# Designing a minibinder for a Vibrio acyl-CoA synthetase

The target is a Vibrio protein annotated as an acyl-CoA synthetase, possibly just one domain of it.

Target sequence: MKKLALLTASIIMTSSAFASNITLTEQKNVDLGTFQSKEQALDAGFNLSESLQNMSSSELRAKLGLFTYTNVHDVNIDDSNVVIEEVAYARDDIQYRAILNVDYHFDAMRSND

Starting binder, 84 residues: SRQAQIDRLFREALERTRKRLRAEHGISDKKYNELIKRYYPGIREWFEDLYDEKSGGGMFNEEEAERFVSLAVDLLVDFLSQQQ

The site runs from target S56 to V72. A helical stretch presents S58, E59, R61, A62 and K63, and the following loop carries G65, F67, T68, T70 and N71. The binder meets it with helices 2 and 3.

Every structure and outcome here is computed, with no experimental confirmation. Each variant is made from, and compared with, the best design so far, called the template.

## Helix 2 along the site

Is the I43L, E53Y variant predicted to bind more tightly or more loosely than the starting design? More loosely. Binder I43 rests against target F67, while binder E53 hydrogen-bonds to target S56 near the like-charged E59. Tyrosine removes that possible repulsion, but the variant has no reliable placement, and neither mutation can be singled out.

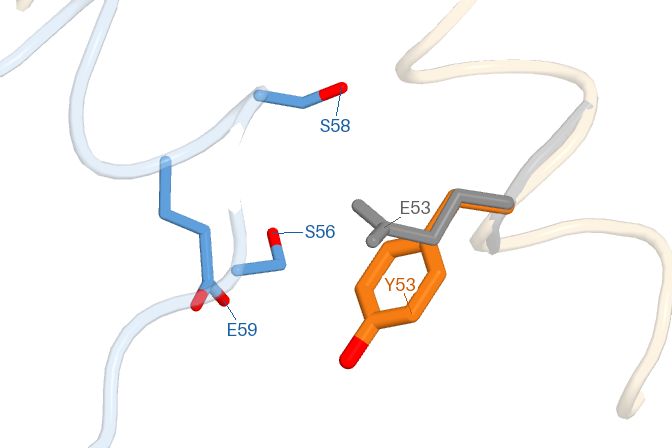
E53Y overlaid on the template's pose, with the old side chain gray, the new one orange, and target S56, S58 and E59 blue. Throughout, dashed lines are the polar contacts of just the one model drawn; only those that persist from model to model count as bonds in the text.

Is the E45H, K54N variant a stronger or weaker predicted binder? Weaker. Binder E45 and K54 form salt bridges with target R61 and E59, respectively. Largely neutral replacements would forfeit both, which may explain why no clear binding mode emerges.

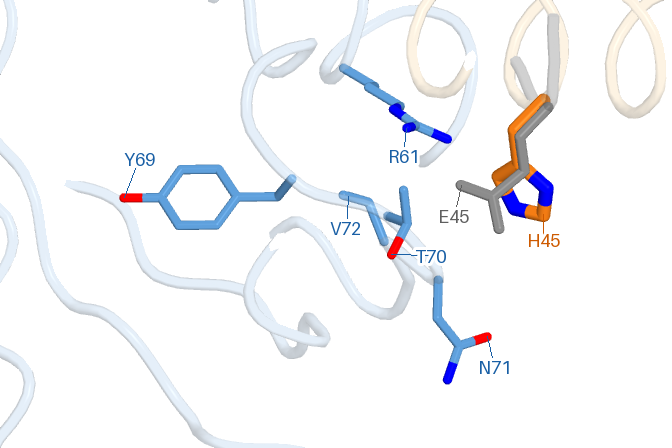
E45H overlaid on the template's pose, near target R61, T70 and N71.

## Around target F67

What do Y39F and A72M do to predicted binding? They weaken it. Binder Y39, on helix 2, lies against target F67 and T68, and binder A72 meets F67 from helix 3. The lost hydroxyl or the bulkier methionine could be responsible, but the variant's position is too uncertain to tell.

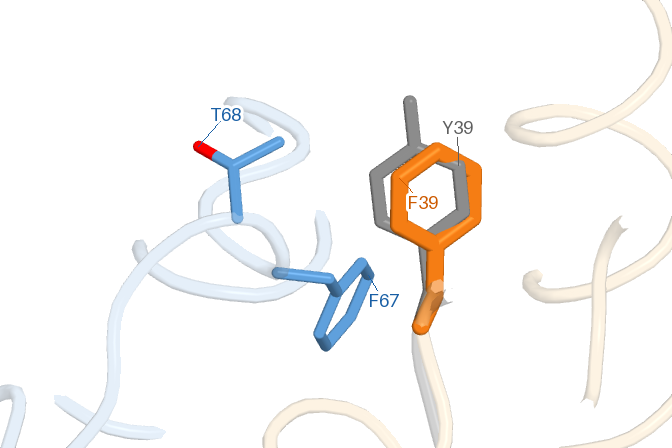
Y39F overlaid on the template's pose, beside target F67 and T68.

Should D49A with A72V make modelled binding tighter or looser? Looser. Binder D49, on helix 2, only grazes target S58 and R61. Position 72 again grows next to target F67, so crowding is plausible, though there is no dependable structure to show it.

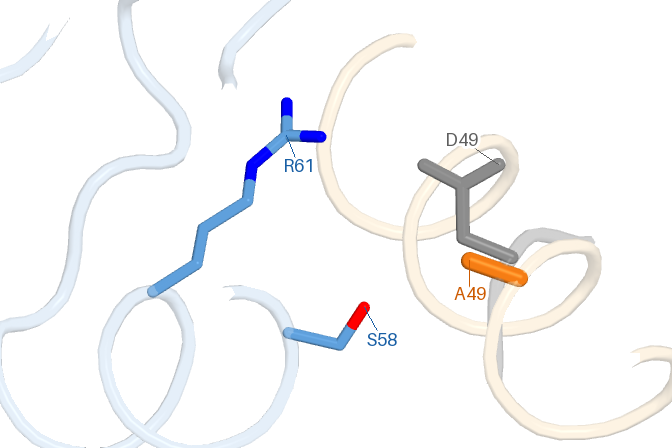
D49A overlaid on the template's pose, beside target S58 and R61.

Is the D49L, L76I variant expected to be a stronger or weaker binder? Stronger, and it becomes the template. Binder L49 brushes target S58, R61 and V72, while I76 gives up the leucine's contact with target F67. The binder shifts: its A72 also leaves F67, its L75 meets target A62, and its F79 settles onto target G65 and F67. That repacking may supply the gain, though neither mutation is tested alone.

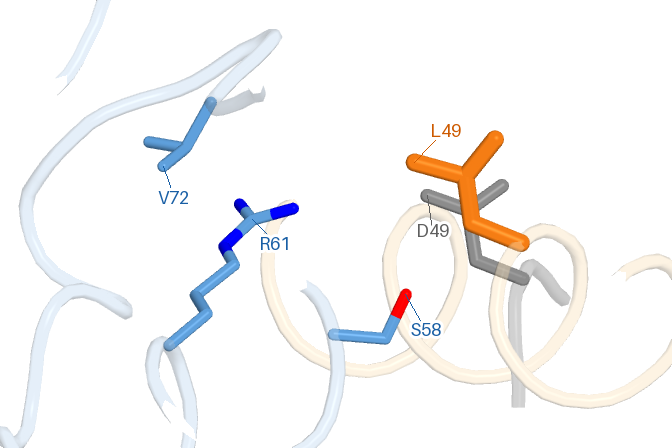
D49L with target S58, R61 and V72.

What does I43A do to computed binding? It weakens it sharply. Binder I43 sits against target F67, and alanine is probably too short to cover the ring. This one truncation leaves the binder without a convincing placement.

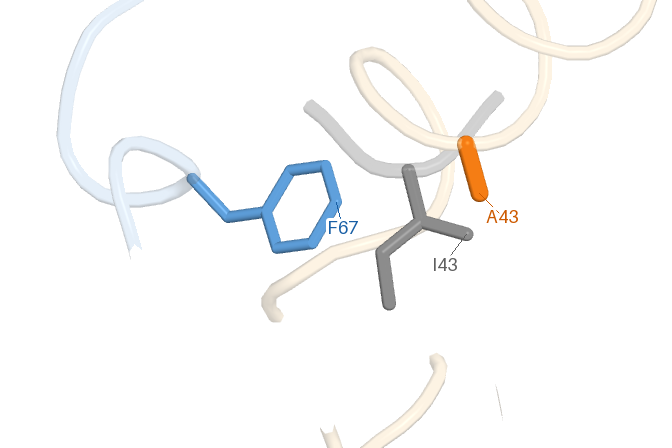
I43A overlaid on the template's pose, beside target F67.

## The face of helix 3

Do K54R, L75F, D78N and F79W together tighten or loosen predicted binding? They loosen it greatly. In the template, binder K54 and D78 pair with target E59 and K63, while binder L75 and F79 supply hydrophobic packing. Asparagine drops a charge and tryptophan may overcrowd the target loop, but the complex is too poorly defined to assign blame.

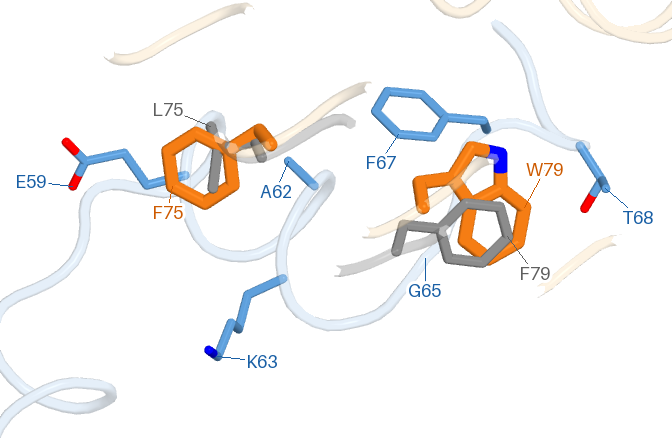
F79W and L75F with target E59, A62, K63, G65 and F67.

Is L75F alone a stronger or weaker predicted binder? Stronger, so it joins the template. Binder F75 keeps the leucine's contact with target A62 and also reaches E59, while binder E45 gains packing against target T70. The broader ring probably covers the target helix better. The previous loss therefore seems to stem from the other mutations or their combination with this one.

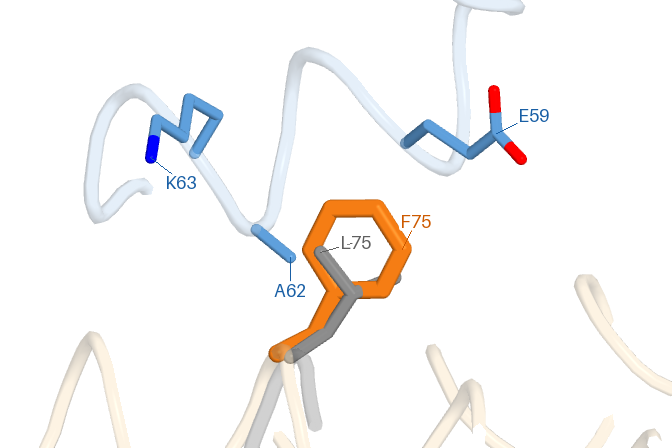
L75F with target E59, A62 and K63.

## Helix 2 against the target loop

What do Y39R and I43E do to modelled binding? They weaken it severely. Both original binder residues lean on target F67, whereas R39 scarcely reaches it and E43 makes no lasting target contact. Charged groups seem poor partners for this ring, and new contacts from binder L50 and E53 to target S58 do not compensate.

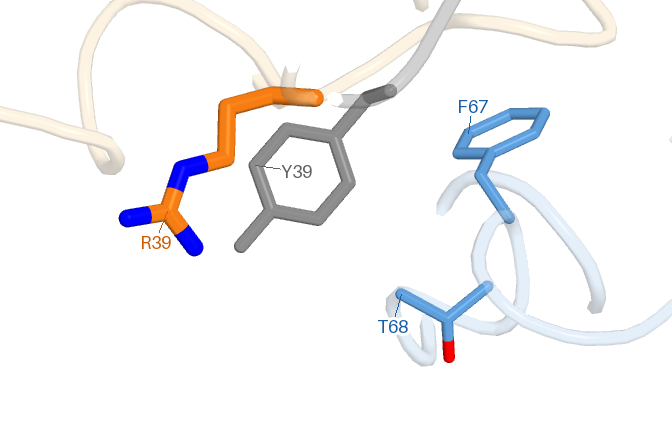
Y39R with target F67 and T68.

Is the E45Y, L49K, L50R, L71F variant predicted to bind more tightly or more loosely? Far more loosely, with no trustworthy placement. The three binder leucines only skim the target, but E45 engages target R61, T70 and N71. Removing that acid while adding positive charges nearby probably works against pairing with R61.

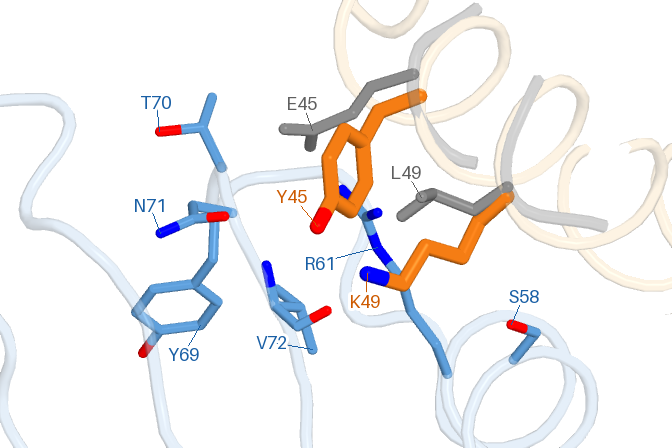
E45Y and L49K overlaid on the template's pose, near target S58, R61, T70 and N71.

Is Y39R by itself a stronger or weaker predicted binder? Weaker. The arginine lies against target F67 and forms a salt bridge with target D113, but loses the tyrosine's contact with T68. Binder E45 also slips off target T70. The loss is milder than when I43E is included, suggesting that an acid at 43 adds damage of its own.

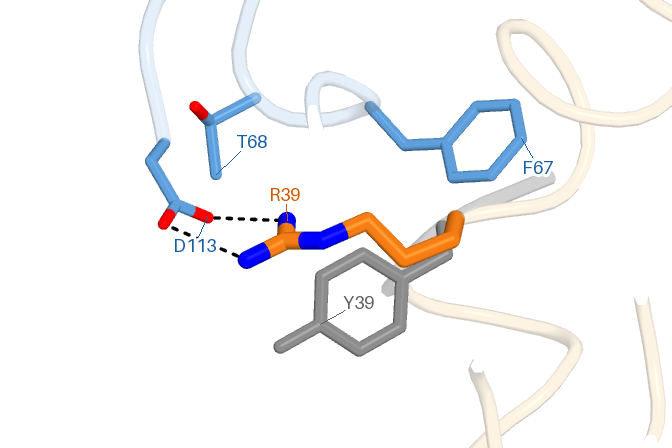
Y39R with target F67, T68 and D113.

## Beside target E59 and K63

What do L50F and D78E do to expected binding? Nothing notable, and the template stays. On helix 2, F50 rests on target E59, which the leucine only brushed. On helix 3, E78 keeps the salt bridge to target K63 and adds packing. Extra contact need not mean a better design.

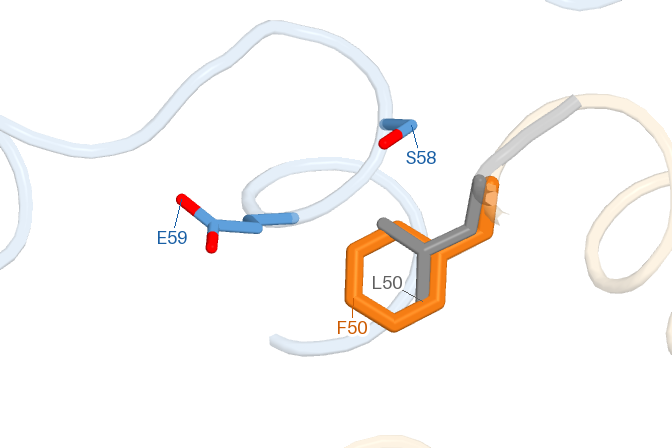
L50F with target S58 and E59.

Does D78E alone make predicted binding tighter or looser? Neither; it is about level, and the template is unchanged. The longer glutamate lies along target K63, but both acids form the salt bridge, which may be why either serves.

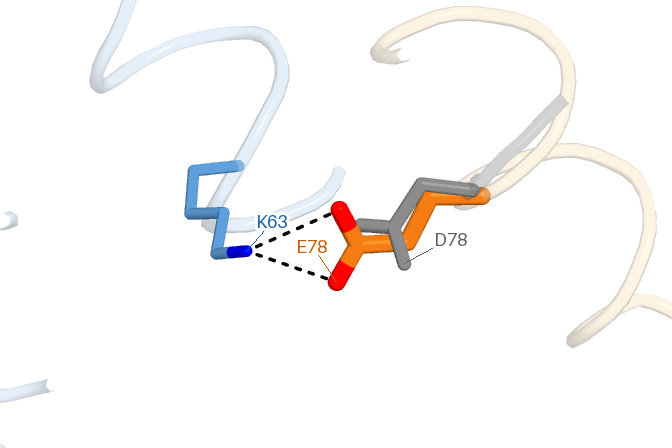
D78E with target K63.

## The polar contacts of helix 2

Is the E45A, L49E, E53T, D78K variant a stronger or weaker computed binder? Far weaker, with no clear binding mode. Alanine cannot keep the salt bridge to target R61, threonine may fall short of target S56, and lysine would face the like-charged target K63. Any of these, or the acid at 49, could contribute.

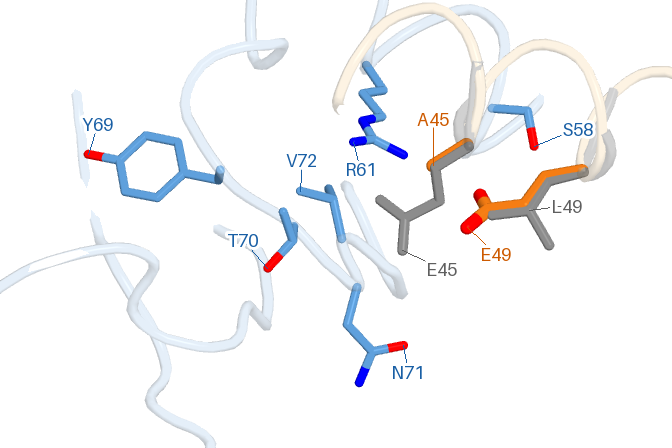
E45A and L49E overlaid on the template's pose, near target S58, R61, T70 and N71.

What does W46Y do to predicted binding? It weakens it greatly. Tyrosine touches the same target residues as binder W46 (S58, R61, A62 and F67) but loses the hydrogen bond to the S58 backbone. Binder L50 and E53 gain contacts there without making up the difference. Tryptophan's ring NH, and perhaps its larger surface, appears to matter.

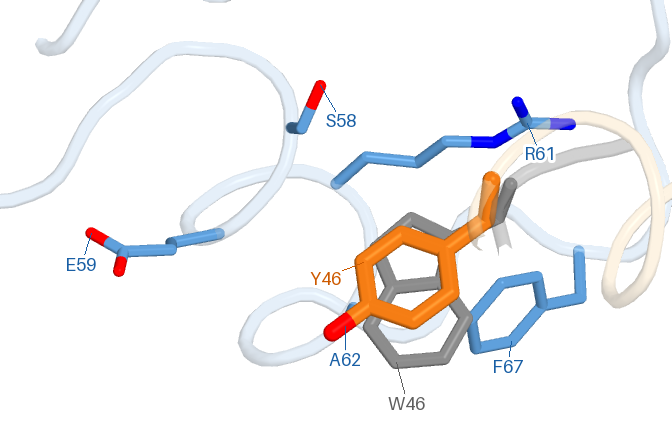
W46Y with target S58, R61, A62 and F67.

Do Y39Q, E45D, K54Y and Q82N tighten or loosen modelled binding? They loosen it greatly. Binder Q39 hardly meets target F67. The shorter D45 still pairs with target R61 but loses T70 and the hydrogen bond to the N71 backbone. Binder Y54 trades a salt bridge with target E59 for a hydrogen bond and packing, and N82 loses a glancing contact with target K28. Several losses may add up.

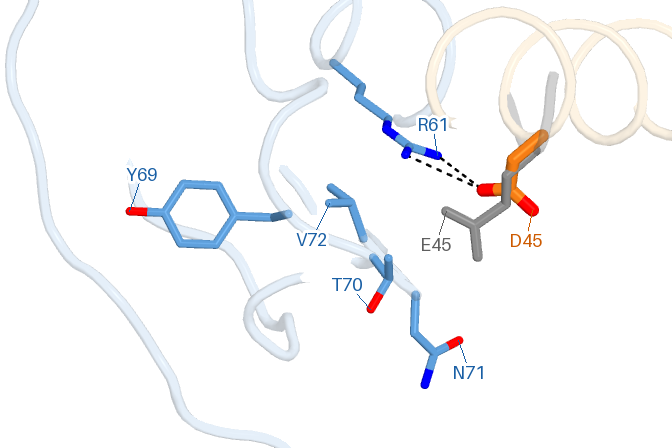
E45D with target R61, T70 and N71.

Is the E53L variant a stronger or weaker predicted binder? Far weaker, and it cannot be placed reliably. Binder E53 hydrogen-bonds to target S56, which a leucine side chain cannot do. This edge of the site seems to need a polar partner.

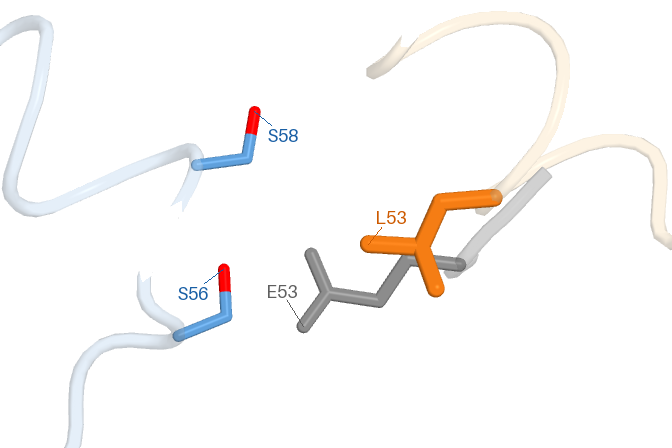
E53L overlaid on the template's pose, beside target S56 and S58.

## The rim and outer surface

What do D7E, K19E, L49D and D78E do to predicted binding? They strengthen it, and all four enter the template. Binder positions 7 and 19, on helix 1, make no consistent target contact before or after. The restored D49 grazes target S58 and R61, and E78 adds packing against target K63, a change that was neutral alone. The contacts do not explain the gain, though the binder's more negative charge might contribute.

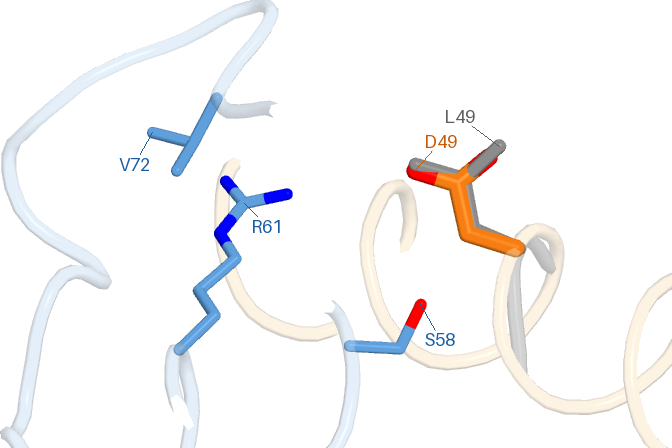
L49D with target S58, R61 and V72.

Is the R38K, L50F variant expected to bind more tightly or more loosely? About equally, so neither mutation is kept. Binder position 38, on helix 2, has no regular target partner with either residue. Binder F50 again adds packing against target E59 with no evident benefit.

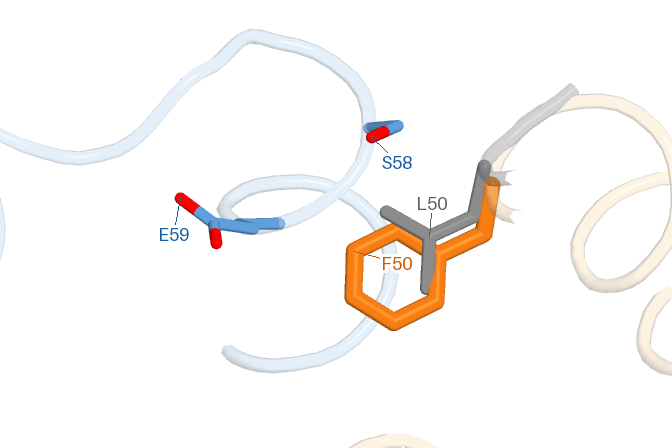
L50F with target S58 and E59.

## What this target wants from a binder

The best design carries D7E, K19E, L75F, L76I and D78E. It is predicted to bind far better than the starting design, with a confidently modelled interface.

Its sequence: SRQAQIERLFREALERTRERLRAEHGISDKKYNELIKRYYPGIREWFEDLYDEKSGGGMFNEEEAERFVSLAVDFIVEFLSQQQ

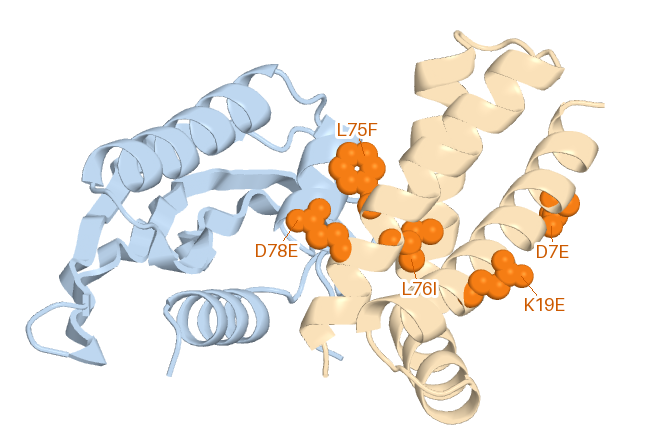
The whole final complex, with the target pale blue, the binder pale orange and side chains that differ from the start as orange spheres.

The predictions favor hydrophobic cover around target F67, supplied by binder Y39, I43, W46 and F79. Single mutations support tyrosine over arginine at 39, isoleucine over alanine at 43, and tryptophan over tyrosine at 46, where it also bonds to the target S58 backbone. At binder position 75, phenylalanine is favored over leucine against target E59 and A62.

Around that core, the predictions favor matched polar partners: binder E45 for target R61 and the N71 backbone, binder E53 for target S56 and S58, binder K54 for target E59, and either acid at binder 78 for target K63. The case for E45, K54 and F79, and for keeping a negative charge at 78, rests on contacts and combined mutations, so it is less certain.

The changes to avoid, by these predictions, are putting charge beside target F67, shrinking binder I43 or W46, and stripping the interface acids of their charge.